# Mutations in a minibinder designed against an Entamoeba TLDc domain-containing protein

The target was a TLDc domain-containing protein from Entamoeba.

Target sequence: MDEENKTLESEGIREESKDGEEEKIMIKIKSINKQIMKMKERMEILNRREKELKEELGNVTSEIDAVKEEKREIGMIEENKKKQMKEIVKMNSNKTPLFSIKSWTNCEKFEMIYDSDTMGFNQRTFQSTVYGRKNILGMVITKNNDIFGSFHTVPIKIISSDMNWTNDNDFFVYSIMKDGYQNYGCYQKKEGVYCKLRSIRMVFDDETFYRVNNAFYLRPYLYEKKGKTWDDFNKDYDDIDKNMSFTTTLGFTPIRVLVYQCF

Starting binder sequence: GIKKILKAEFYQRQLEKALKEKDPNLVFEVANDAQIVVEGDEEDSKKLSKFKDEFYALKGKGLKESIKKLYDIIKSYRDKLIKEL

A model of the two together, with the target as the first chain:
Amino acid sequence: MDEENKTLESEGIREESKDGEEEKIMIKIKSINKQIMKMKERMEILNRREKELKEELGNVTSEIDAVKEEKREIGMIEENKKKQMKEIVKMNSNKTPLFSIKSWTNCEKFEMIYDSDTMGFNQRTFQSTVYGRKNILGMVITKNNDIFGSFHTVPIKIISSDMNWTNDNDFFVYSIMKDGYQNYGCYQKKEGVYCKLRSIRMVFDDETFYRVNNAFYLRPYLYEKKGKTWDDFNKDYDDIDKNMSFTTTLGFTPIRVLVYQCF
Amino acid sequence: GIKKILKAEFYQRQLEKALKEKDPNLVFEVANDAQIVVEGDEEDSKKLSKFKDEFYALKGKGLKESIKKLYDIIKSYRDKLIKEL
Repeated sequence: MDEENKTLESEGIREESKDGEEEKIMIKIKSINKQIMKMKERMEILNRREKELKEELGNVTSEIDAVKEEKREIGMIEENKKKQMKEIVKMNSNKTPLFSIKSWTNCEKFEMIYDSDTMGFNQRTFQSTVYGRKNILGMVITKNNDIFGSFHTVPIKIISSDMNWTNDNDFFVYSIMKDGYQNYGCYQKKEGVYCKLRSIRMVFDDETFYRVNNAFYLRPYLYEKKGKTWDDFNKDYDDIDKNMSFTTTLGFTPIRVLVYQCF
Repeated sequence: GIKKILKAEFYQRQLEKALKEKDPNLVFEVANDAQIVVEGDEEDSKKLSKFKDEFYALKGKGLKESIKKLYDIIKSYRDKLIKEL
């Protein structure tokens, strides 16, 4: 410091020029320091915002995890109750079809709304009768004395698209009689199978009359009274014994179709 | 007949949609619907049944390959029907 001041004093003209250049450098340093301070302030704001966002994300994540756990617990309780009900029905399946149907549907009253014997074995009449109704129990009676069908818990749709279905998470298929003998059973789609929600299909002028996904279907009246079952039914439905079939053969001759509105 | 040919062409379009949307449920449904249409043809019925068994075993893996396989089964059936005209 003292040597630099001494040099500036000995060079009067250069002292003025050197002082002016030194002042310009100090101004630049001040400007740079102001810019650094402004960037530090901005960084502090951004760091604070980042911390706030991370905390908010953590809170939301924790709430999502809690919701997922509650859903899992409810699902386990529901599954256990379904198993208990199936065991109780199996133990008390004592030759009264009405008891089994009441237990499976959880309904007490049944109103017949369609009977093919009086209303015709007719696709359009069947569709117009069941369209938009929920808690519908369909029943097929065959020439070989098979009795089976399905239960649908949501309003049944008539579809214009060939690939659409009525989606129903709680639908089931059932058997009461096979080849003239008792064959009580109630079956739902397994978890994780393809098309789990697809239950019943009704399409105008379709090749099928009464079609339940991967279970059974009937042909329209105009061709002949024919029905068929799927031979891979037990891949989709919870057939524990892996020996369920609605009929002795894949093909069957339906002689009567009934539909009940259930309450 | 001509109605079955049109149905086979519809299934091919649905499989193209399934590829675009990566929708295995649509693939399974096409296979199920095709089993009704090919009823009475033992060879194609066996091909569709085998396809469904393999499709279940894959558990969603190799969807593109499965779609191509089903597409080829349906195309072969369609081409057979066209020759019979």

All structures and outcomes here were computed rather than measured, and real binding may differ.

## L26->V + D33->L

The variant L26->V + D33->L had a much lower predicted affinity than the starting binder. In the binder's second helix, L26 and D33 had both rested against the target's M163, and D33 had formed a salt bridge with the target's R211. The shorter valine only grazed M163, while L33 lay against the target's D162, and binder F28 lost contact with target C195. Leucine cannot pair with arginine, so the missing salt bridge was a plausible cause, although looser packing at position 26 may have contributed. The starting sequence remained the working design.

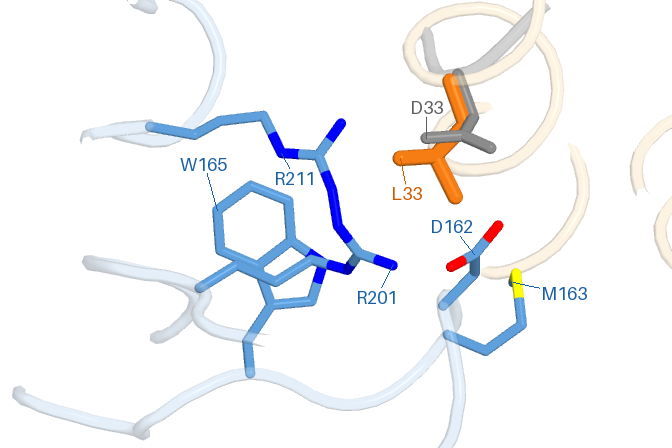
D33->L near target D162, M163 and R211, with the old side chain in gray, the new one in orange and the target's residues in blue. In every panel, a dashed line is a polar contact in that particular model; a bond that most other predictions lack is treated as absent in the text.

## K3->M + F55->Y

Predicted affinity was essentially unchanged by K3->M + F55->Y. Position 3, in the first helix, had no persistent contact with the target as either lysine or methionine. In the third helix, tyrosine lay against the target's Y194 as F55 had, suggesting that the aromatic ring preserved the interaction and the hydroxyl added little. Neither mutation was kept.

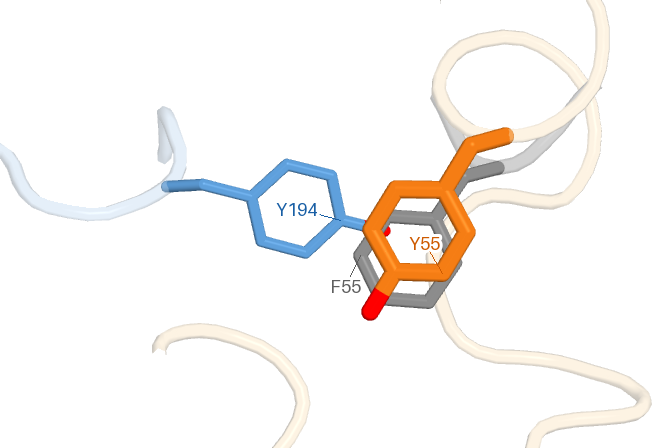
F55->Y beside target Y194.

## N32->L + Q35->I

The pair N32->L + Q35->I was predicted to weaken binding greatly and was discarded. In the second helix, N32 had lightly brushed the target's R211, N213, N214 and W230, while Q35 had hydrogen-bonded to W230. L32 packed against that tryptophan, but I35 lost it and only skimmed the target's K228.

Binder K52 gained a salt bridge with target D231, whereas binder N25 moved from target C195 to Y194, which binder P24 no longer touched. A leucine may have suited the largely polar surroundings of position 32 poorly, or the branched isoleucine may have been unable to reach W230.

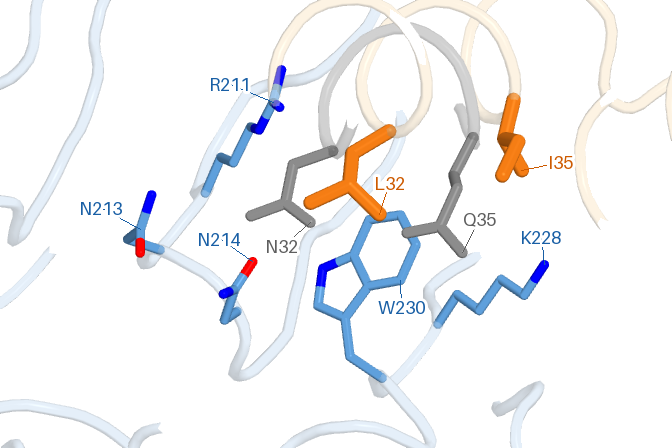
N32->L + Q35->I among target R211, N213, N214, K228 and W230.

## D33->L + K59->V

With D33->L + K59->V, the binder was far less likely to bind, by the model, and the working design stood. No reliable placement on the target emerged, so the new contacts could not be read. Binder K59, a loop residue, had made only glancing contact with target Y194, whereas D33 had engaged target M163 and R211. This second large decline with L33 pointed toward the aspartate, though it had not been mutated alone.

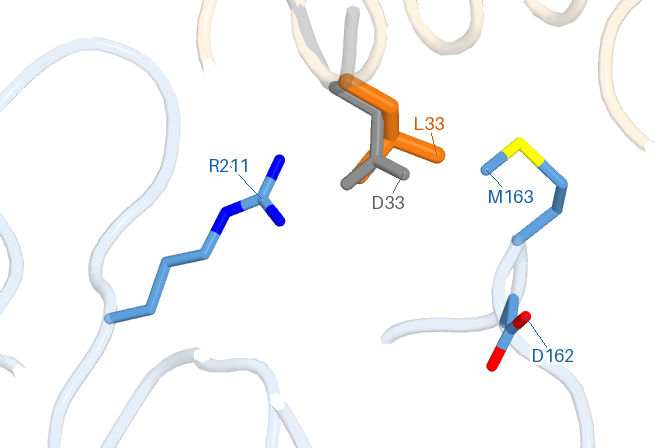
D33->L with target D162, M163 and R211, the variant being superimposed on the earlier design's pose.

## N25->D + Q35->M

The variant N25->D + Q35->M outperformed the working design in silico. Near the start of the second helix, D25 retained the asparagine's packing against target C195 and its hydrogen bond to that residue's backbone. M35 replaced the glutamine's hydrogen bond to target W230 with packing. New hydrogen bonds also joined binder N32 to target N214, and the backbone of binder F55 to target Y194.

Methionine is flexible and unbranched, which may have let it settle on the tryptophan where isoleucine had not. Aspartate often stabilizes the beginning of a helix, however, so either mutation could have helped. Both entered the working design.

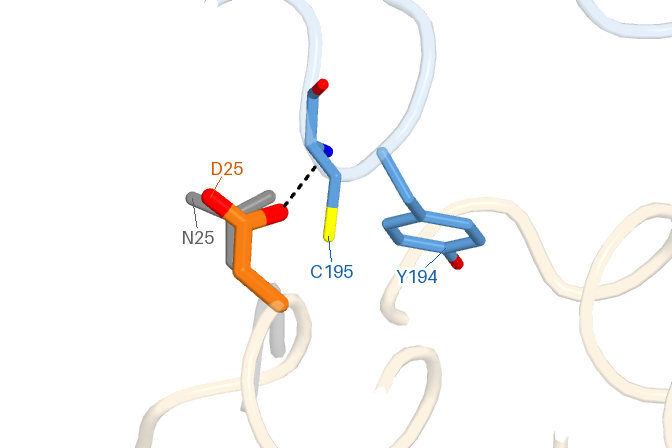
N25->D next to target Y194 and C195.

## D33->A + I36->L

A strong destabilization of the complex was predicted for D33->A + I36->L. Alanine gave up the salt bridge to target R211 and scarcely reached target M163. One helical turn along, I36 had nestled among the target's T208, R211, Y217 and W230, with its backbone hydrogen-bonded to R219. Leucine kept only Y217 and W230.

Binder Y11 picked up contact with M163, but binder M35 left W230 and binder K52 lost its hydrogen bond to target N214. Both mutations removed contacts with R211, and the reduced packing of leucine suggested that shape mattered at position 36 as well as hydrophobicity. The pair was dropped.

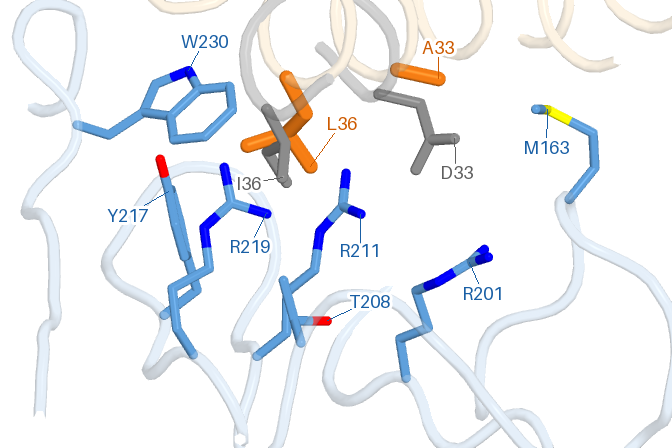
D33->A + I36->L facing target M163, T208, R211, Y217, R219 and W230.

## F28->L + I36->Y

The combination F28->L + I36->Y underperformed the working design by a wide margin in silico and was set aside. In the second helix, L28 retained the phenylalanine's contacts with target Y194 and C195 but not N214. Y36 touched only target Y217, leaving the rest of the isoleucine's site.

Binder D33 gained a salt bridge with target R201, but the binder's L26, K52 and F55 each lost an interaction. The tyrosine was perhaps too long and flat to sit where isoleucine had, although the smaller residue at position 28 could also have loosened the fit.

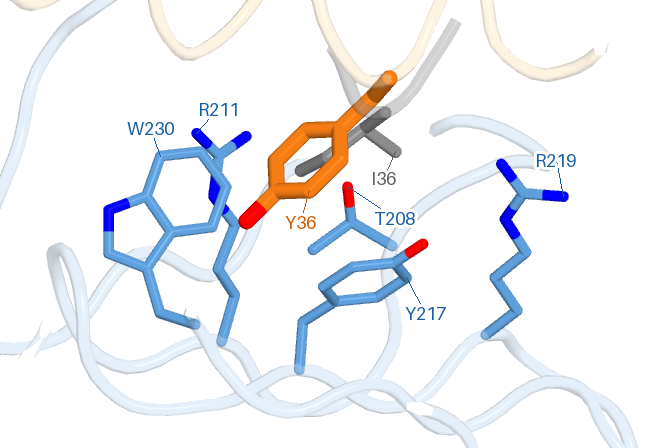
I36->Y near target T208, R211, Y217, R219 and W230.

## K52->H + F55->L

Predicted affinity was lower with K52->H + F55->L, both in the third helix. K52 had hydrogen-bonded to target N214 and formed a salt bridge with target D232. Histidine, shorter and mostly uncharged, made only a hydrogen bond to D232. L55 preserved the packing and backbone hydrogen bond with target Y194, yet binder P24 and Y56 lost that tyrosine and binder M35 lost target W230. The decline may have reflected the missing charge, the smaller side chain beside Y194, or both. The working design was retained.

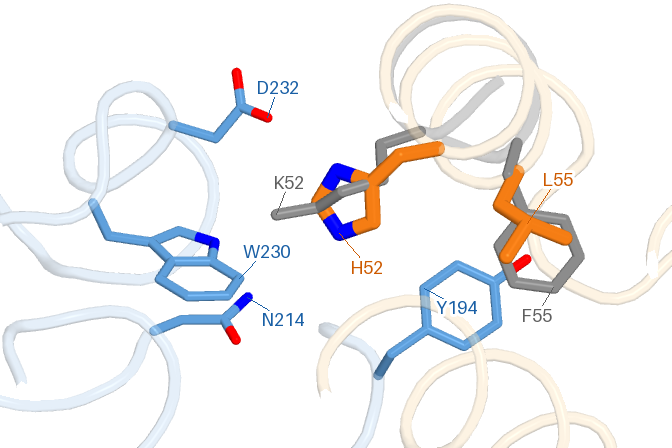
K52->H + F55->L alongside target Y194, N214, W230 and D232.

## D53->E + Y56->R

The mutations D53->E + Y56->R were predicted to strengthen binding. In the third helix, D53 had formed a salt bridge with target K235, whereas E53 had no lasting partner on the target. Y56 had packed against the target's Y194, K235 and D236 and hydrogen-bonded to N214 and D236. Arginine kept the packing with K235 and formed salt bridges with the target's D232 and D236.

A long, positive side chain is well matched to neighboring aspartates, making R56 the likelier source of the gain, though it was not tested separately. Both mutations were carried forward.

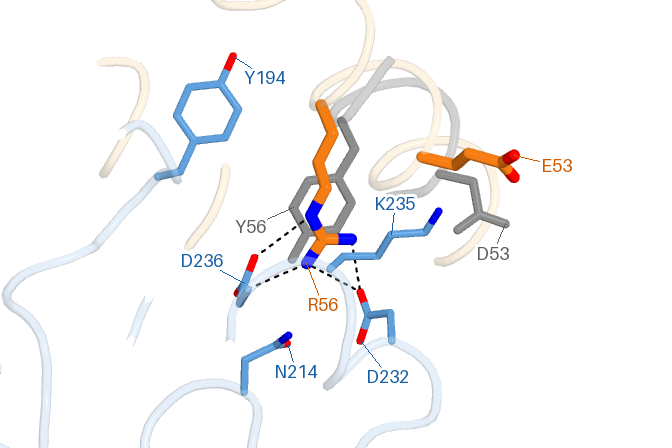
D53->E + Y56->R opposite target Y194, N214, D232, K235 and D236.

## K3->R + E29->L

The variant K3->R + E29->L performed on a par with the working design in silico and was not adopted. Position 3 again stayed clear of the target. In the second helix, E29 had contacted target C195 and formed a salt bridge with target R198, while leucine packed against the target's W165 and C195. Binder K7 also gained a salt bridge with target D206. The new interactions may have offset the lost pairing with R198.

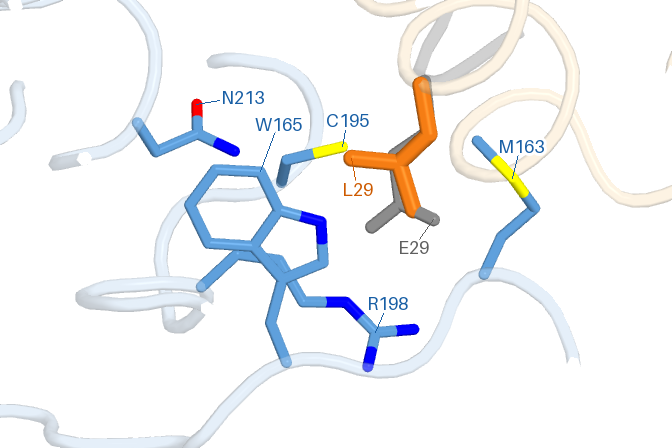
E29->L among target W165, C195 and R198.

## E29->L + D44->S

The model found E29->L + D44->S about as likely to bind as the working design, which stayed in place. Position 44, in the third helix, made no regular target contact before or after mutation. L29 again exchanged target R198 for W165 while keeping C195, this time without the new salt bridge from binder K7. The repeat suggested that hydrophobic packing could stand in for the glutamate's charge.

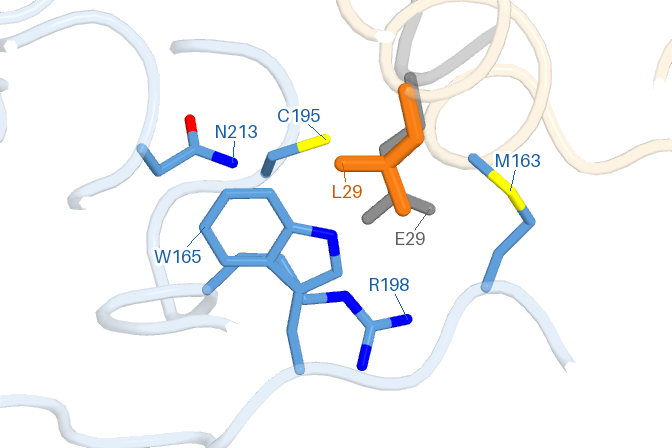
E29->L with target M163, W165, C195, R198 and N213.

## K7->H + V30->M

Binding was predicted to be little affected by K7->H + V30->M, and neither was kept. In the first helix, H7 packed against and hydrogen-bonded to target E207, where lysine had lacked a stable partner. In the second, M30 lost the valine's faint contact with target M163. Binder D33 gained a salt bridge with target R201, but binder F10 and Q14 left M163 and binder E29 no longer packed against target R198. These gains and losses may have roughly canceled.

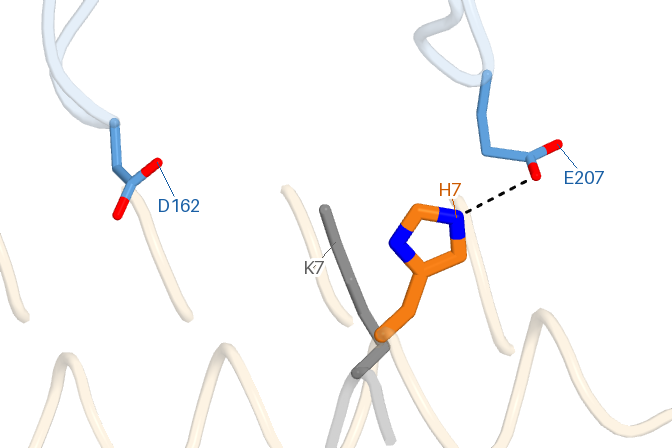
K7->H near target D162 and E207.

## E29->Y + E39->V

Predicted affinity fell sharply with E29->Y + E39->V, and the model could not position the binder with confidence. Binder E29 had paired with target R198, while E39, in the loop after the second helix, had hydrogen-bonded to target Y217 and formed a salt bridge with target R219. Since leucine had been tolerated at position 29, loss of that charge alone was an unlikely explanation. The tyrosine's bulk or the loss of E39 seemed more plausible. The working design was unchanged.

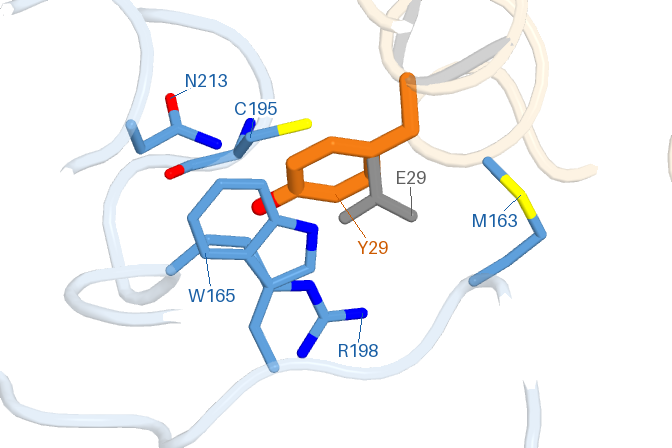
E29->Y near target W165, C195 and R198, with the variant overlaid on the earlier design's pose.

## V30->I + I36->W

The variant V30->I + I36->W was predicted to destabilize the complex and was not retained. I30 packed against target M163 more fully than valine had. W36 contacted the target's E207, T208, Y217 and R219, but lost R211, W230 and the backbone hydrogen bond to R219.

Binder E29 traded target R198 for a hydrogen bond to N213, and binder N32 gained a hydrogen bond to target W230 as binder M35 lost its packing there. The large ring apparently sat differently from isoleucine and may have disturbed its neighbors.

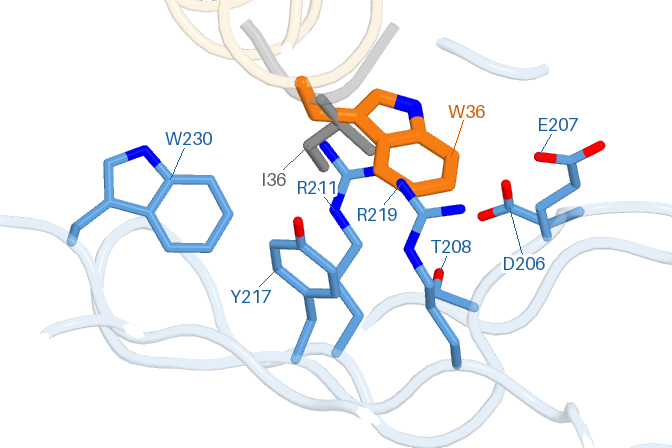
I36->W among target E207, T208, R211, Y217, R219 and W230.

## The resulting design

The best design carried N25->D + Q35->M + D53->E + Y56->R. Its predicted affinity was higher than that of the starting binder, and its interface was modelled with confidence.

Final binder sequence: GIKKILKAEFYQRQLEKALKEKDPDLVFEVANDAMIVVEGDEEDSKKLSKFKEEFRALKGKGLKESIKKLYDIIKSYRDKLIKEL

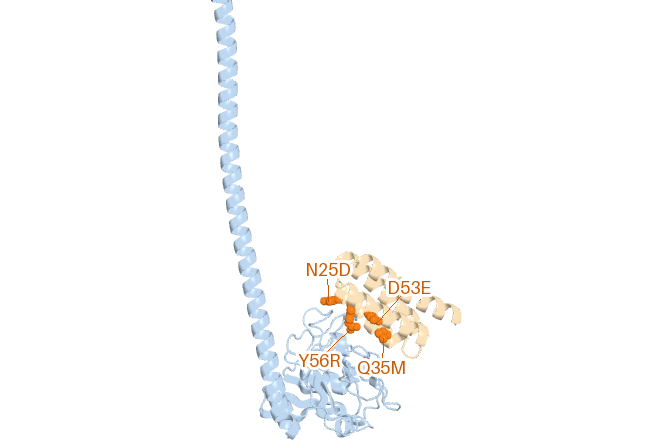
The whole final complex, with the target in pale blue, the binder in pale orange and the side chains that differ from the start as orange spheres.

## What the predictions favored against this target

The binder's second and third helices carried most of the interface, although every preference was inferred from paired mutations. The predictions most consistently favored an aspartate at position 33, paired with target R211, and an isoleucine at 36, set among target T208, R211, Y217 and W230. Every variant with leucine or alanine at 33, or leucine, tyrosine or tryptophan at 36, underperformed in silico.

Around these, the model favored a flexible methionine at 35 against target W230, a polar asparagine at 32 beside target N214, and an acidic residue at 39 facing target R219. Long, positive side chains at 52 and 56 suited the target's D232 and D236. Binder D25, F28 and F55 covered target Y194 and C195, while binder F10, Q14 and L26 lay against target M163.

Position 29 tolerated glutamate or leucine, position 55 accepted phenylalanine or tyrosine, and changes at 3 and 44 appeared to matter little. The predictions argued against stripping the charge from 33, 39 or 52, reshaping 36, or shrinking the hydrophobic side chains at 26, 28 and 55.